# Design review: an antibody Fv against UPF0102 protein EDC63_11773

The starting design was an antibody Fv set against strands, a helix and neighbouring loops of UPF0102 protein EDC63_11773, from Pseudomonadota. All structures and binding outcomes here were computed, not measured in a laboratory.

Target: MKTTGDQAELLAASYLQKQGLNLLEKNYRCRYGEIDLILRDQKTLVFAEVRLRRNLNFGGAASSITPQKQTRLILTAQHFLGSQHNPPPCRFDVVLLNELSLTNIEWIKNAFGQ

Starting design: VH: QVQLQQSDAELVKPGASVKISCKASGYNFTFHPMHWAKQKPEQGLEWIGYILAFFDLIKYNEKFKGKATLTADKSSSTAYMQLNSLTSEDSAVYFCKRRTHGHWGQGTTLTVSS VL: DIQMTQSPASLSVSVGETVTITCRASENIDDLLAWYQQKQGKSPQLLVYAASRLADGVPSRFSGSGSGTQYSLKINSLQSEDFGSYYCQHYADWPYTFGGGTRLEIK

Modelled complex:
């Protein structure tokens, strides 16, 4: 049985693929952290964090990722990329689900990082 | 219906080079990392590296830098691993694998003998 | 590099028995450990990832456990199809490394 977080990730992946992105990897993990989804948007490598708004237990900023979490996501992305002479353009996105369905999804491109 | 079909077994002389192929079908080959592993009967499995063809991302286990060269042909959906300056220590079965936890090819046996 | 020490190297058992295979990592790998089964002449197949999560289609007689540096794969009520080799692998950092393997043979 899939967890609520697993279900949210499946819905977010489905949503992004319908928007024209291609899913490359799910739940990429290393000792620095985890990236929920790794995708291609044209020539850009996208690292997406999936959030379910109702699990946040309040109406806080939907796209807000703590500095600690941002650092772990960046380190994990760097781990995935390895050392490259010509790294591809990359970005970090947030997909916020307001419920476990394909309705009312917020996709925030370039939510943080450089 | 993901399938990874590797090239046939090779028998080669020390000092030669060999190029092992891994032809992918059932998915978009360029959008997923392709990993390679070496298996010797008495020493088990070793991870060699990966290639993500669309972005030209390549990561090697340092042990195999200079020994192995990973490439891909996007038009034929085929990943390649070239092994150089072969010695008896290179005799092994070599596998390709899609993603960190994905499908494996059937293996290619390499025998290096004088 | 993180070293994975797997034991036992081989085990001779009968159908219906329960088996435990262990892996020790040279440092904490934060449950970033997979178990593979390899039947003779075949490629490895994923059984367990994240130390304890069963891969899709894997029978419930398989279970993984452990944390930190100590991990185990348990096989309850062995079936004839379970004989073969087993490997652990960490994926906490580069390079990924494997345990030395366990050959599980019919008694």
């Amino acid at each position: 049985m899939k967890t609520t977080g697993d279900q949210a990730e499946l819905l977010a992946a489905s949503y992004l693929q319908k928007q024209g992105l291609n899913l490359l990897e799910k739940n990429y993990r290393c000792r620095y952290g985890e990236i929920d989804l790794i995708l291609r948007d044209q020539k850009t490598l996208v690292f997406a964090e999936v959030r379910l708004r109702r699990n946040l237990n309040f109406g806080g900023a939907a796209s807000s990722i703590t500095p600690q979490k941002q650092t772990r996501l960046i380190l994990t992305a760097q781990h995935f990329l390895g050392s490259q002479h010509n790294p591809p353009p990359c970005r970090f996105d947030v997909v916020l689900l307001n419920e476990l369905s394909l309705t009312n999804i917020e996709w925030i491109k370039n939510a943080f990082g450089q | 219906q993901v399938q990874l079909q590797q090239s046939d077994a090779e028998l080669v002389k020390p000092g030669a080079s060999v190029k092992i192929s891994c032809k992918a079908s059932g998915y978009n080959f360029t959008f997923h990392p392709m990993h390679w592993a070496k298996q010797k009967p008495e020493q088990g499995l070793e991870w060699i590296g990966y290639i993500l063809a669309f972005f030209d991302l390549i990561k090697y286990n340092e042990k195999f830098k200079g020994k192995a060269t990973l490439t891909a042909d996007k038009s034929s959906s085929t990943a390649y691993m070239q092994l150089n300056s072969l010695t008896s220590e290179d005799s092994a079965v070599y596998f390709c694998k899609r993603r960190t936890h994905g499908h494996w090819g059937q293996g290619t046996t390499l025998t290096v003998s004088s | 590099d993180i070293q994975m020490t797997q034991s036992p190297a081989s085990l001779s058992v009968s159908v219906g028995e329960t088996v435990t295979i262990t892996c020790r990592a040279s440092e904490n790998i934060d449950d970033l450990l997979a178990w593979y089964q390899q039947k003779q002449g075949k490629s490895p197949q994923l059984l367990v990832y994240a130390a304890s999560r069963l891969a899709d289609g894997v029978p419930s007689r398989f279970s993984g456990s452990g944390s930190g540096t100590q991990y185990s794969l348990k096989i309850n009520s062995l079936q004839s199809e379970d004989f073969g080799s087993y490997y652990c692998q960490h994926y906490a950092d580069w390079p990924y490394t494997f345990g030395g393997g366990t050959r599980l043979e019919i008694k």

H: and L: mark the binder's heavy and light chains, each numbered sequentially; target residues carry no prefix.

CDR-H2 laid hydrophobic side chains over strand residues Leu24, Arg40 and Leu45, helical Phe80 and Leu81, and loop residue Pro88. CDR-H1 covered Asn22 and Leu24, while CDR-H3 bonded to Glu25. The light chain gripped Arg29 through Arg31 and reached His79.

## Trial 1

With L:Asp30Gly and L:Ala92Pro, predicted binding was looser, and no reliable pose emerged. L:Asp30 had only grazed Arg31, but L:Ala92 in CDR-L3 had hydrogen-bonded to it, backbone to backbone. Proline lacks an amide hydrogen and restricts the backbone, which may have disrupted that pairing.

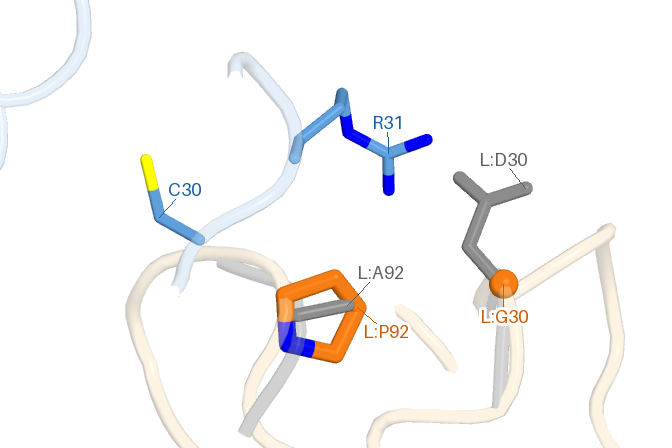
L:Ala92Pro and L:Asp30Gly near Cys30 and Arg31, with old side chains gray, new ones orange and target residues blue. Throughout, dashed lines are the polar contacts of just the one model drawn; a bond that most other predictions lack is treated as absent in the text.

## Trial 2

For H:Phe55Leu, H:Thr100Arg and L:Glu27Asn, modelled binding deteriorated sharply, leaving the pose uncertain. H:Phe55 had packed against a broad patch including Arg40, Leu45 and Pro88, H:Thr100 had bonded to Glu25, and L:Glu27 had formed a salt bridge with Arg31. Disturbing any of these could have been responsible.

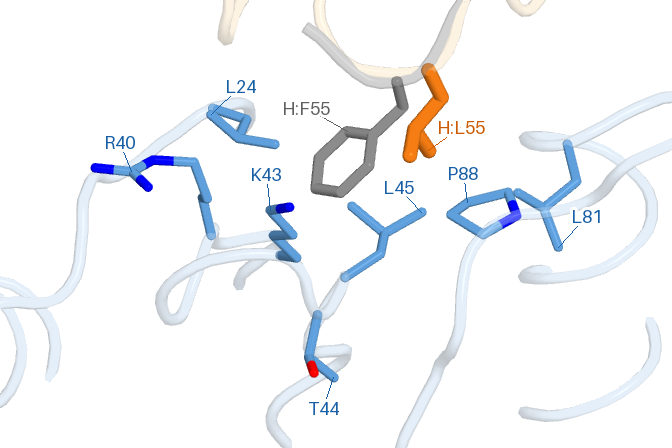
H:Phe55Leu laid onto the earlier pose, beside Arg40, Leu45 and Pro88.

## Trial 3

The computed outcome of H:Phe31Asp was strongly positive for binding, making it the running best. In CDR-H1, phenylalanine had simply packed against Asn22, Leu24 and Arg40. Aspartate still touched the first two, and added a hydrogen bond to Asn22 and a salt bridge with Arg40. A carboxylate apparently suited this polar, positively charged spot, despite some lost contacts at H:His32 and H:Phe55.

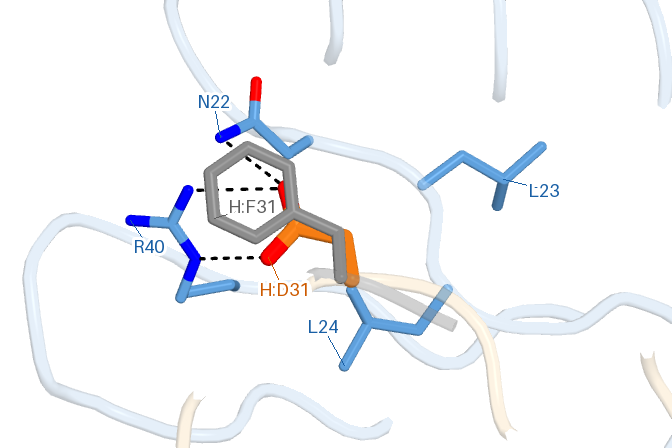
H:Phe31Asp with Asn22, Leu24 and Arg40.

## Trial 4

Introducing L:Leu32Val, L:Arg53Lys and L:Ala92Ile tightened predicted binding, and all three were carried forward. L:Ile92 kept the backbone bond to Arg31 and added packing on Cys30 and Arg31, while the smaller L:Val32 gave up Cys30 but still touched Arg29. L:Lys53 lost the salt bridge with Asp6, and L:Asp30 gained one with Arg29. Better packing along this stretch may have helped, though no substitution was isolated.

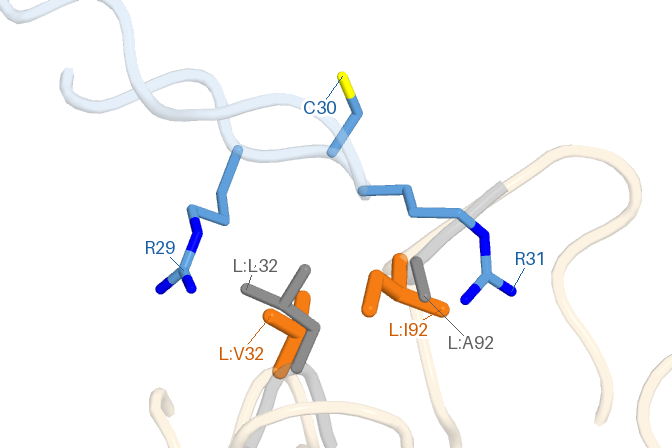
L:Ala92Ile and L:Leu32Val along Arg29, Cys30 and Arg31.

## Trial 5

For H:Phe55Trp with L:Asp93Phe, expected binding fell far below the running best, and the complex could not be placed reliably. The first enlarged the ring lying on Arg40, Lys43, Leu45 and Pro88. The second removed a carboxylate that had bonded to both Arg31 and His79, a plausible cost because phenylalanine can make neither bond.

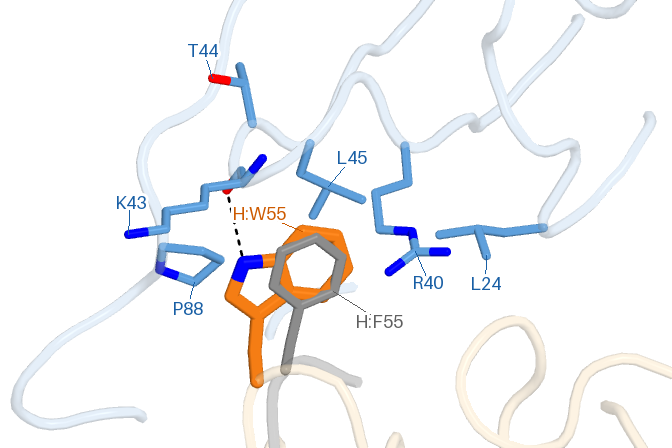
H:Phe55Trp near Arg40, Lys43, Leu45 and Pro88.

## Trial 6

H:Thr30Ala, H:Thr100Arg and L:Ile92Ala together computed as negative for binding. H:Arg100 traded threonine's bonds to Glu25 for packing on Tyr28 and bonds to the Asn27 and Arg29 backbone. Position H:30 made no lasting contact either way. L:Ala92 kept its backbone bond but lost the packing on Cys30 and Arg31, one possible cause; H:His32 and H:Leu52 also stopped packing on Leu24.

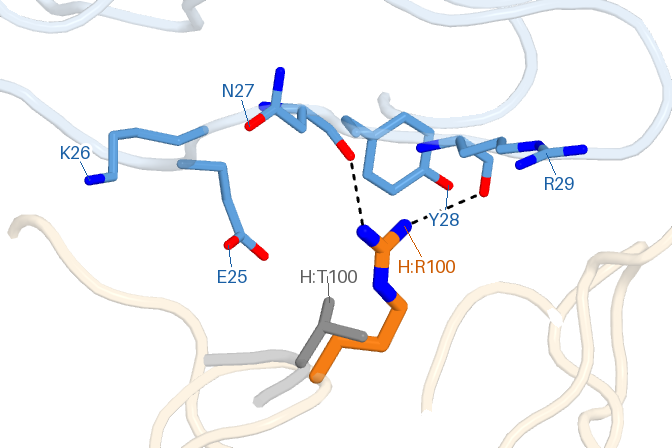
H:Thr100Arg beside Glu25, Asn27, Tyr28 and Arg29.

## Trial 7

With H:Leu57Phe and L:Tyr91Trp, predicted binding held steady, and neither was kept. The larger CDR-H2 side chain extended its packing from Leu81 and Gln84 to Leu45, Phe80 and Pro88, while L:91 still only brushed Arg29. Losses elsewhere, including the bond from H:Tyr50 to the Phe80 backbone, may have offset the extra packing.

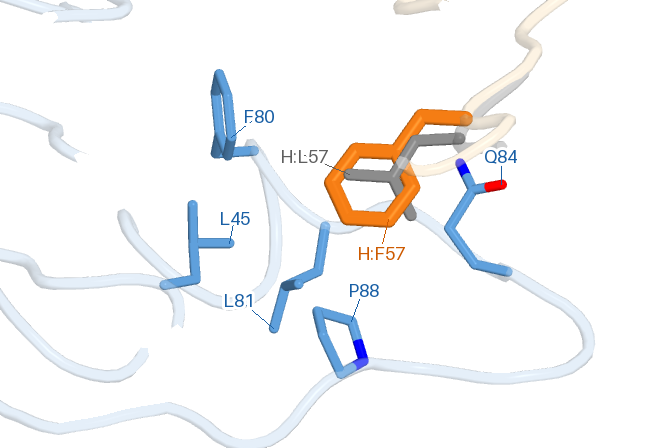
H:Leu57Phe among Leu45, Phe80, Leu81, Gln84 and Pro88.

## Trial 8

For H:Phe55Leu, H:Ile58Thr and L:Lys53Leu, modelled binding deteriorated greatly. H:Leu55 retained Pro88 but lost Arg40, Lys43 and Leu45. The other two gave up only marginal contacts, with Gln84 and Asp6 respectively. The likeliest reading is that leucine was too small to cover the patch, although it was not tested alone.

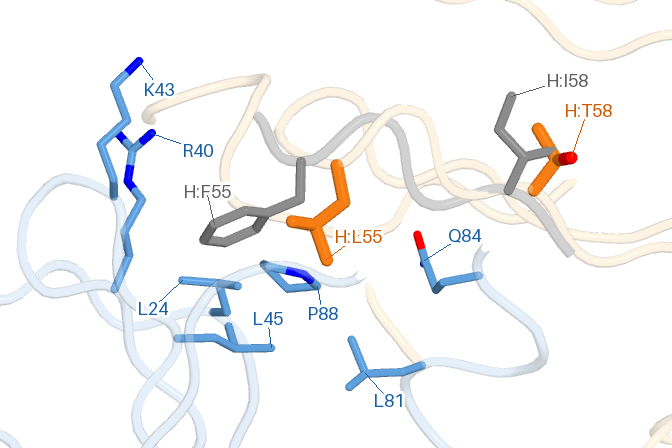
H:Phe55Leu and H:Ile58Thr near Arg40, Leu45, Gln84 and Pro88.

## Trial 9

L:Tyr91Gln alone was negative for computed binding. Both side chains only skimmed Arg29, so direct contacts do not explain the result. H:His32 lost packing on Leu24 and H:Thr100 a bond to Glu25, hinting that an aromatic ring here supported the neighbouring loops.

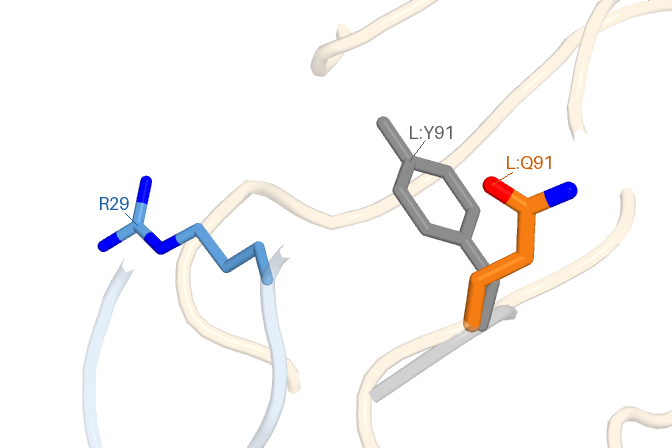
L:Tyr91Gln beside Arg29.

## Trial 10

Introducing H:Arg99Ser and L:Trp94Pro made predicted binding far looser, with no dependable pose. In CDR-H3, H:Arg99 had bonded to the Leu23 and Leu24 backbone and packed on Glu25. L:Trp94 had both packed against and hydrogen-bonded to helical His79. Such short replacements probably could not maintain these two separate holds.

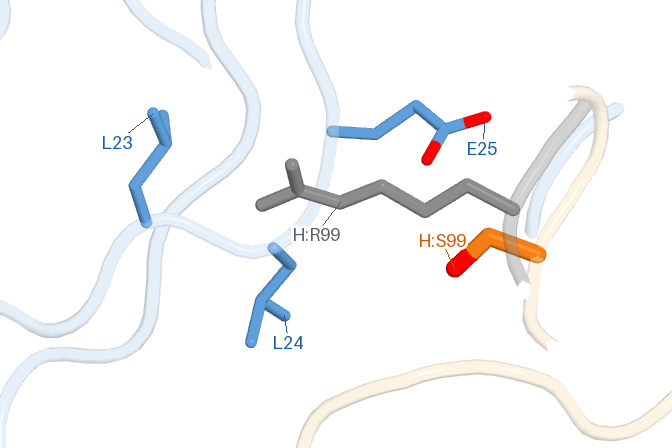
H:Arg99Ser near Leu23, Leu24 and Glu25.

## Trial 11

For H:Leu52Ile, L:Tyr91Glu and L:Tyr96Phe, expected binding worsened markedly. H:Ile52 still packed on Leu24 and Phe80, L:Glu91 still grazed Arg29, and L:Phe96 lost only a faint contact with Tyr28. Elsewhere, H:Arg99 exchanged its bonds to the target's backbone for a salt bridge with Glu25. That rearrangement may have mattered more than the small local changes.

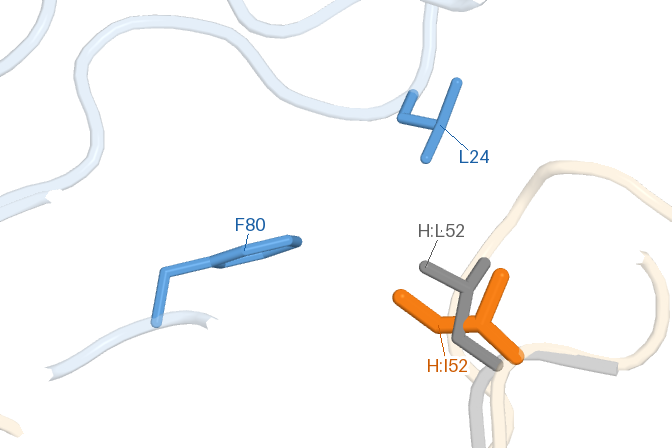
H:Leu52Ile with Leu24 and Phe80.

## Trial 12

The computed outcome of H:Leu57His with L:Glu27Asn was strongly negative for binding, and the pose was unresolved. Polar histidine replaced a leucine that had packed on Leu81 and Gln84, while neutral asparagine removed the charge paired with Arg31. Either could have hurt.

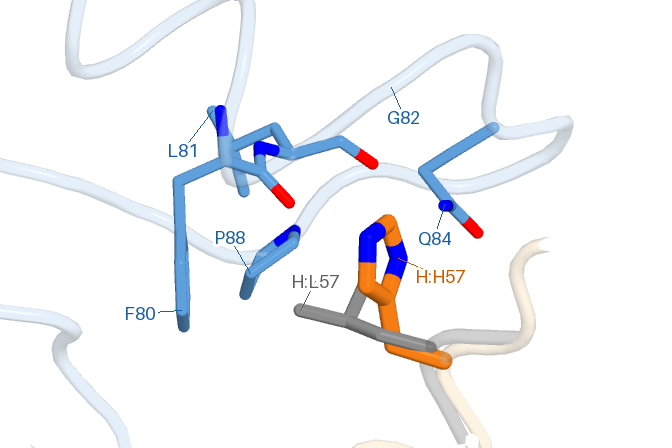
H:Leu57His laid onto the earlier pose, near Leu81, Gln84 and Pro88.

## Trial 13

With H:Asp31Ile, H:Leu52Pro and L:Tyr96Gln, predicted binding was much looser, and no trustworthy pose remained. Isoleucine could not reproduce aspartate's bonds to Asn22 and Arg40. Proline replaced a side chain spanning Leu24 and Phe80 and may have distorted CDR-H2. L:Tyr96 had scarcely reached Tyr28.

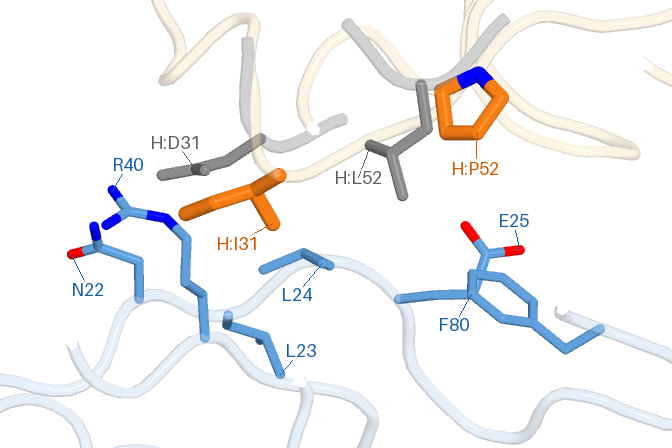
H:Asp31Ile and H:Leu52Pro laid onto the earlier pose, near Asn22, Leu24, Arg40 and Phe80.

## Trial 14

For H:Thr100Arg with L:Tyr96Leu, modelled binding improved, and the pair entered the running best. H:Arg100 gave up the Glu25 bonds to pack on Tyr28 and bond to the Arg29 backbone, while L:Leu96 made no steady contact. The same arginine had appeared in the weaker variants of trials 2 and 6, so its companions apparently mattered. Perhaps the smaller L:Leu96 left it room beside Tyr28.

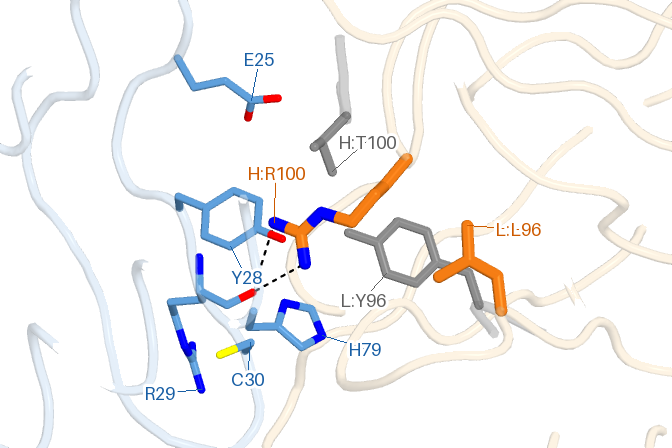
H:Thr100Arg and L:Tyr96Leu near Glu25, Tyr28 and Arg29.

## Trial 15

H:Ile58Leu with H:Arg100Met computed as negative for binding. H:Leu58 lost its backbone hydrogen bond to Gln84. H:Met100 bonded to Glu25 through its own backbone but left Tyr28 and Arg29. Methionine has length without arginine's hydrogen-bond donors, which may account for part of the decline.

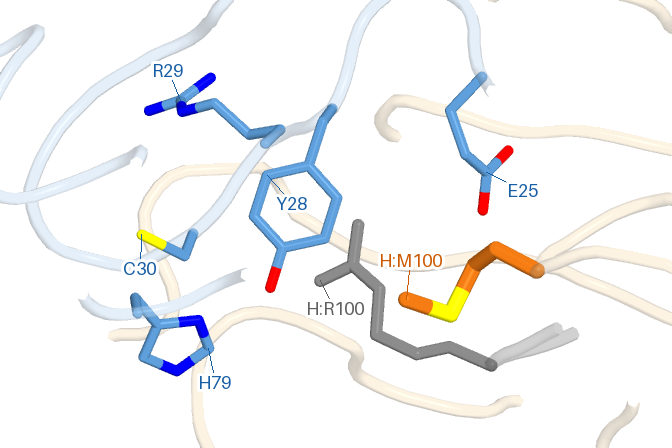
H:Arg100Met near Glu25, Tyr28 and Arg29.

## Trial 16

Introducing H:Phe55Trp and H:Arg99Val left predicted binding about level, so neither was kept. Tryptophan retained Arg40, Leu45 and Pro88, added packing on Leu24 and Lys43, and bonded to the Lys43 backbone. Valine lost arginine's contacts with Leu24 and Glu25, while H:Arg100 gained a salt bridge with Glu25. Gains and losses may have cancelled. Tryptophan's fit here cast more suspicion on L:Asp93Phe in trial 5.

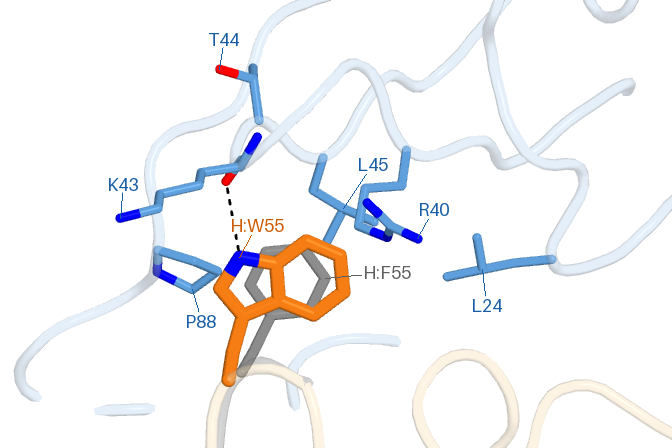
H:Phe55Trp against Leu24, Arg40, Lys43, Leu45 and Pro88.

## Trial 17

For H:Arg99Ile alone, expected binding deteriorated. Isoleucine lost the hydrogen bond to the Leu24 backbone and hardly reached Glu25. This suggested that arginine's long, bond-donating side chain was useful, and that the valine in trial 16 had been compensated.

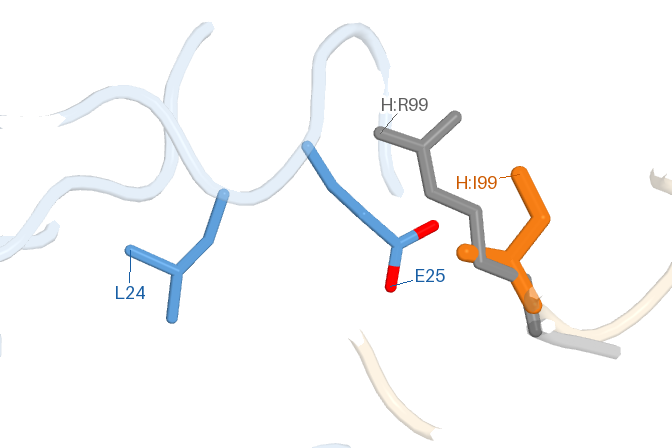
H:Arg99Ile beside Leu24 and Glu25.

## The best design and what the predictions favor

The best design came from trial 14 and carried H:Phe31Asp, H:Thr100Arg, L:Leu32Val, L:Arg53Lys, L:Ala92Ile and L:Tyr96Leu. Its interface was confidently modelled, and its predicted binding was far stronger than that of the start.

Final design: VH: QVQLQQSDAELVKPGASVKISCKASGYNFTDHPMHWAKQKPEQGLEWIGYILAFFDLIKYNEKFKGKATLTADKSSSTAYMQLNSLTSEDSAVYFCKRRRHGHWGQGTTLTVSS VL: DIQMTQSPASLSVSVGETVTITCRASENIDDVLAWYQQKQGKSPQLLVYAASKLADGVPSRFSGSGSGTQYSLKINSLQSEDFGSYYCQHYIDWPLTFGGGTRLEIK

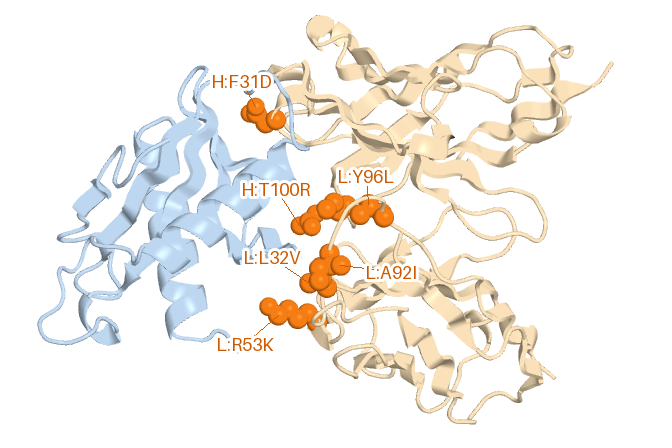
The whole final complex, with the target pale blue, the binder pale orange and the changed side chains as orange spheres.

The predictions favor a carboxylate at H:31, facing Asn22 and Arg40, the only gain traced to a single substitution. They favor a large aromatic at H:55 over Arg40, Leu45 and Pro88, with hydrophobic neighbours at H:52 and H:57 covering Leu24, Phe80 and Leu81. In CDR-H3 they favor arginines that reach the target's backbone: H:99 at Leu24 and, when paired with L:Leu96, H:100 at Arg29.

On the light chain, they favor acidic L:27, L:30 and L:93 around Arg29 and Arg31, a branched hydrophobic L:92 against Cys30, and tryptophan at L:94 against His79. This evidence came from grouped substitutions or contacts alone. An aromatic at L:91 also seems worth keeping despite its slight contact.

The predictions argue against shrinking H:55, stripping the acids that face the target's arginines, and replacing H:Arg99 with a short hydrophobic residue without compensation. Prolines at contact positions also warrant caution, since every variant that introduced one lost predicted binding.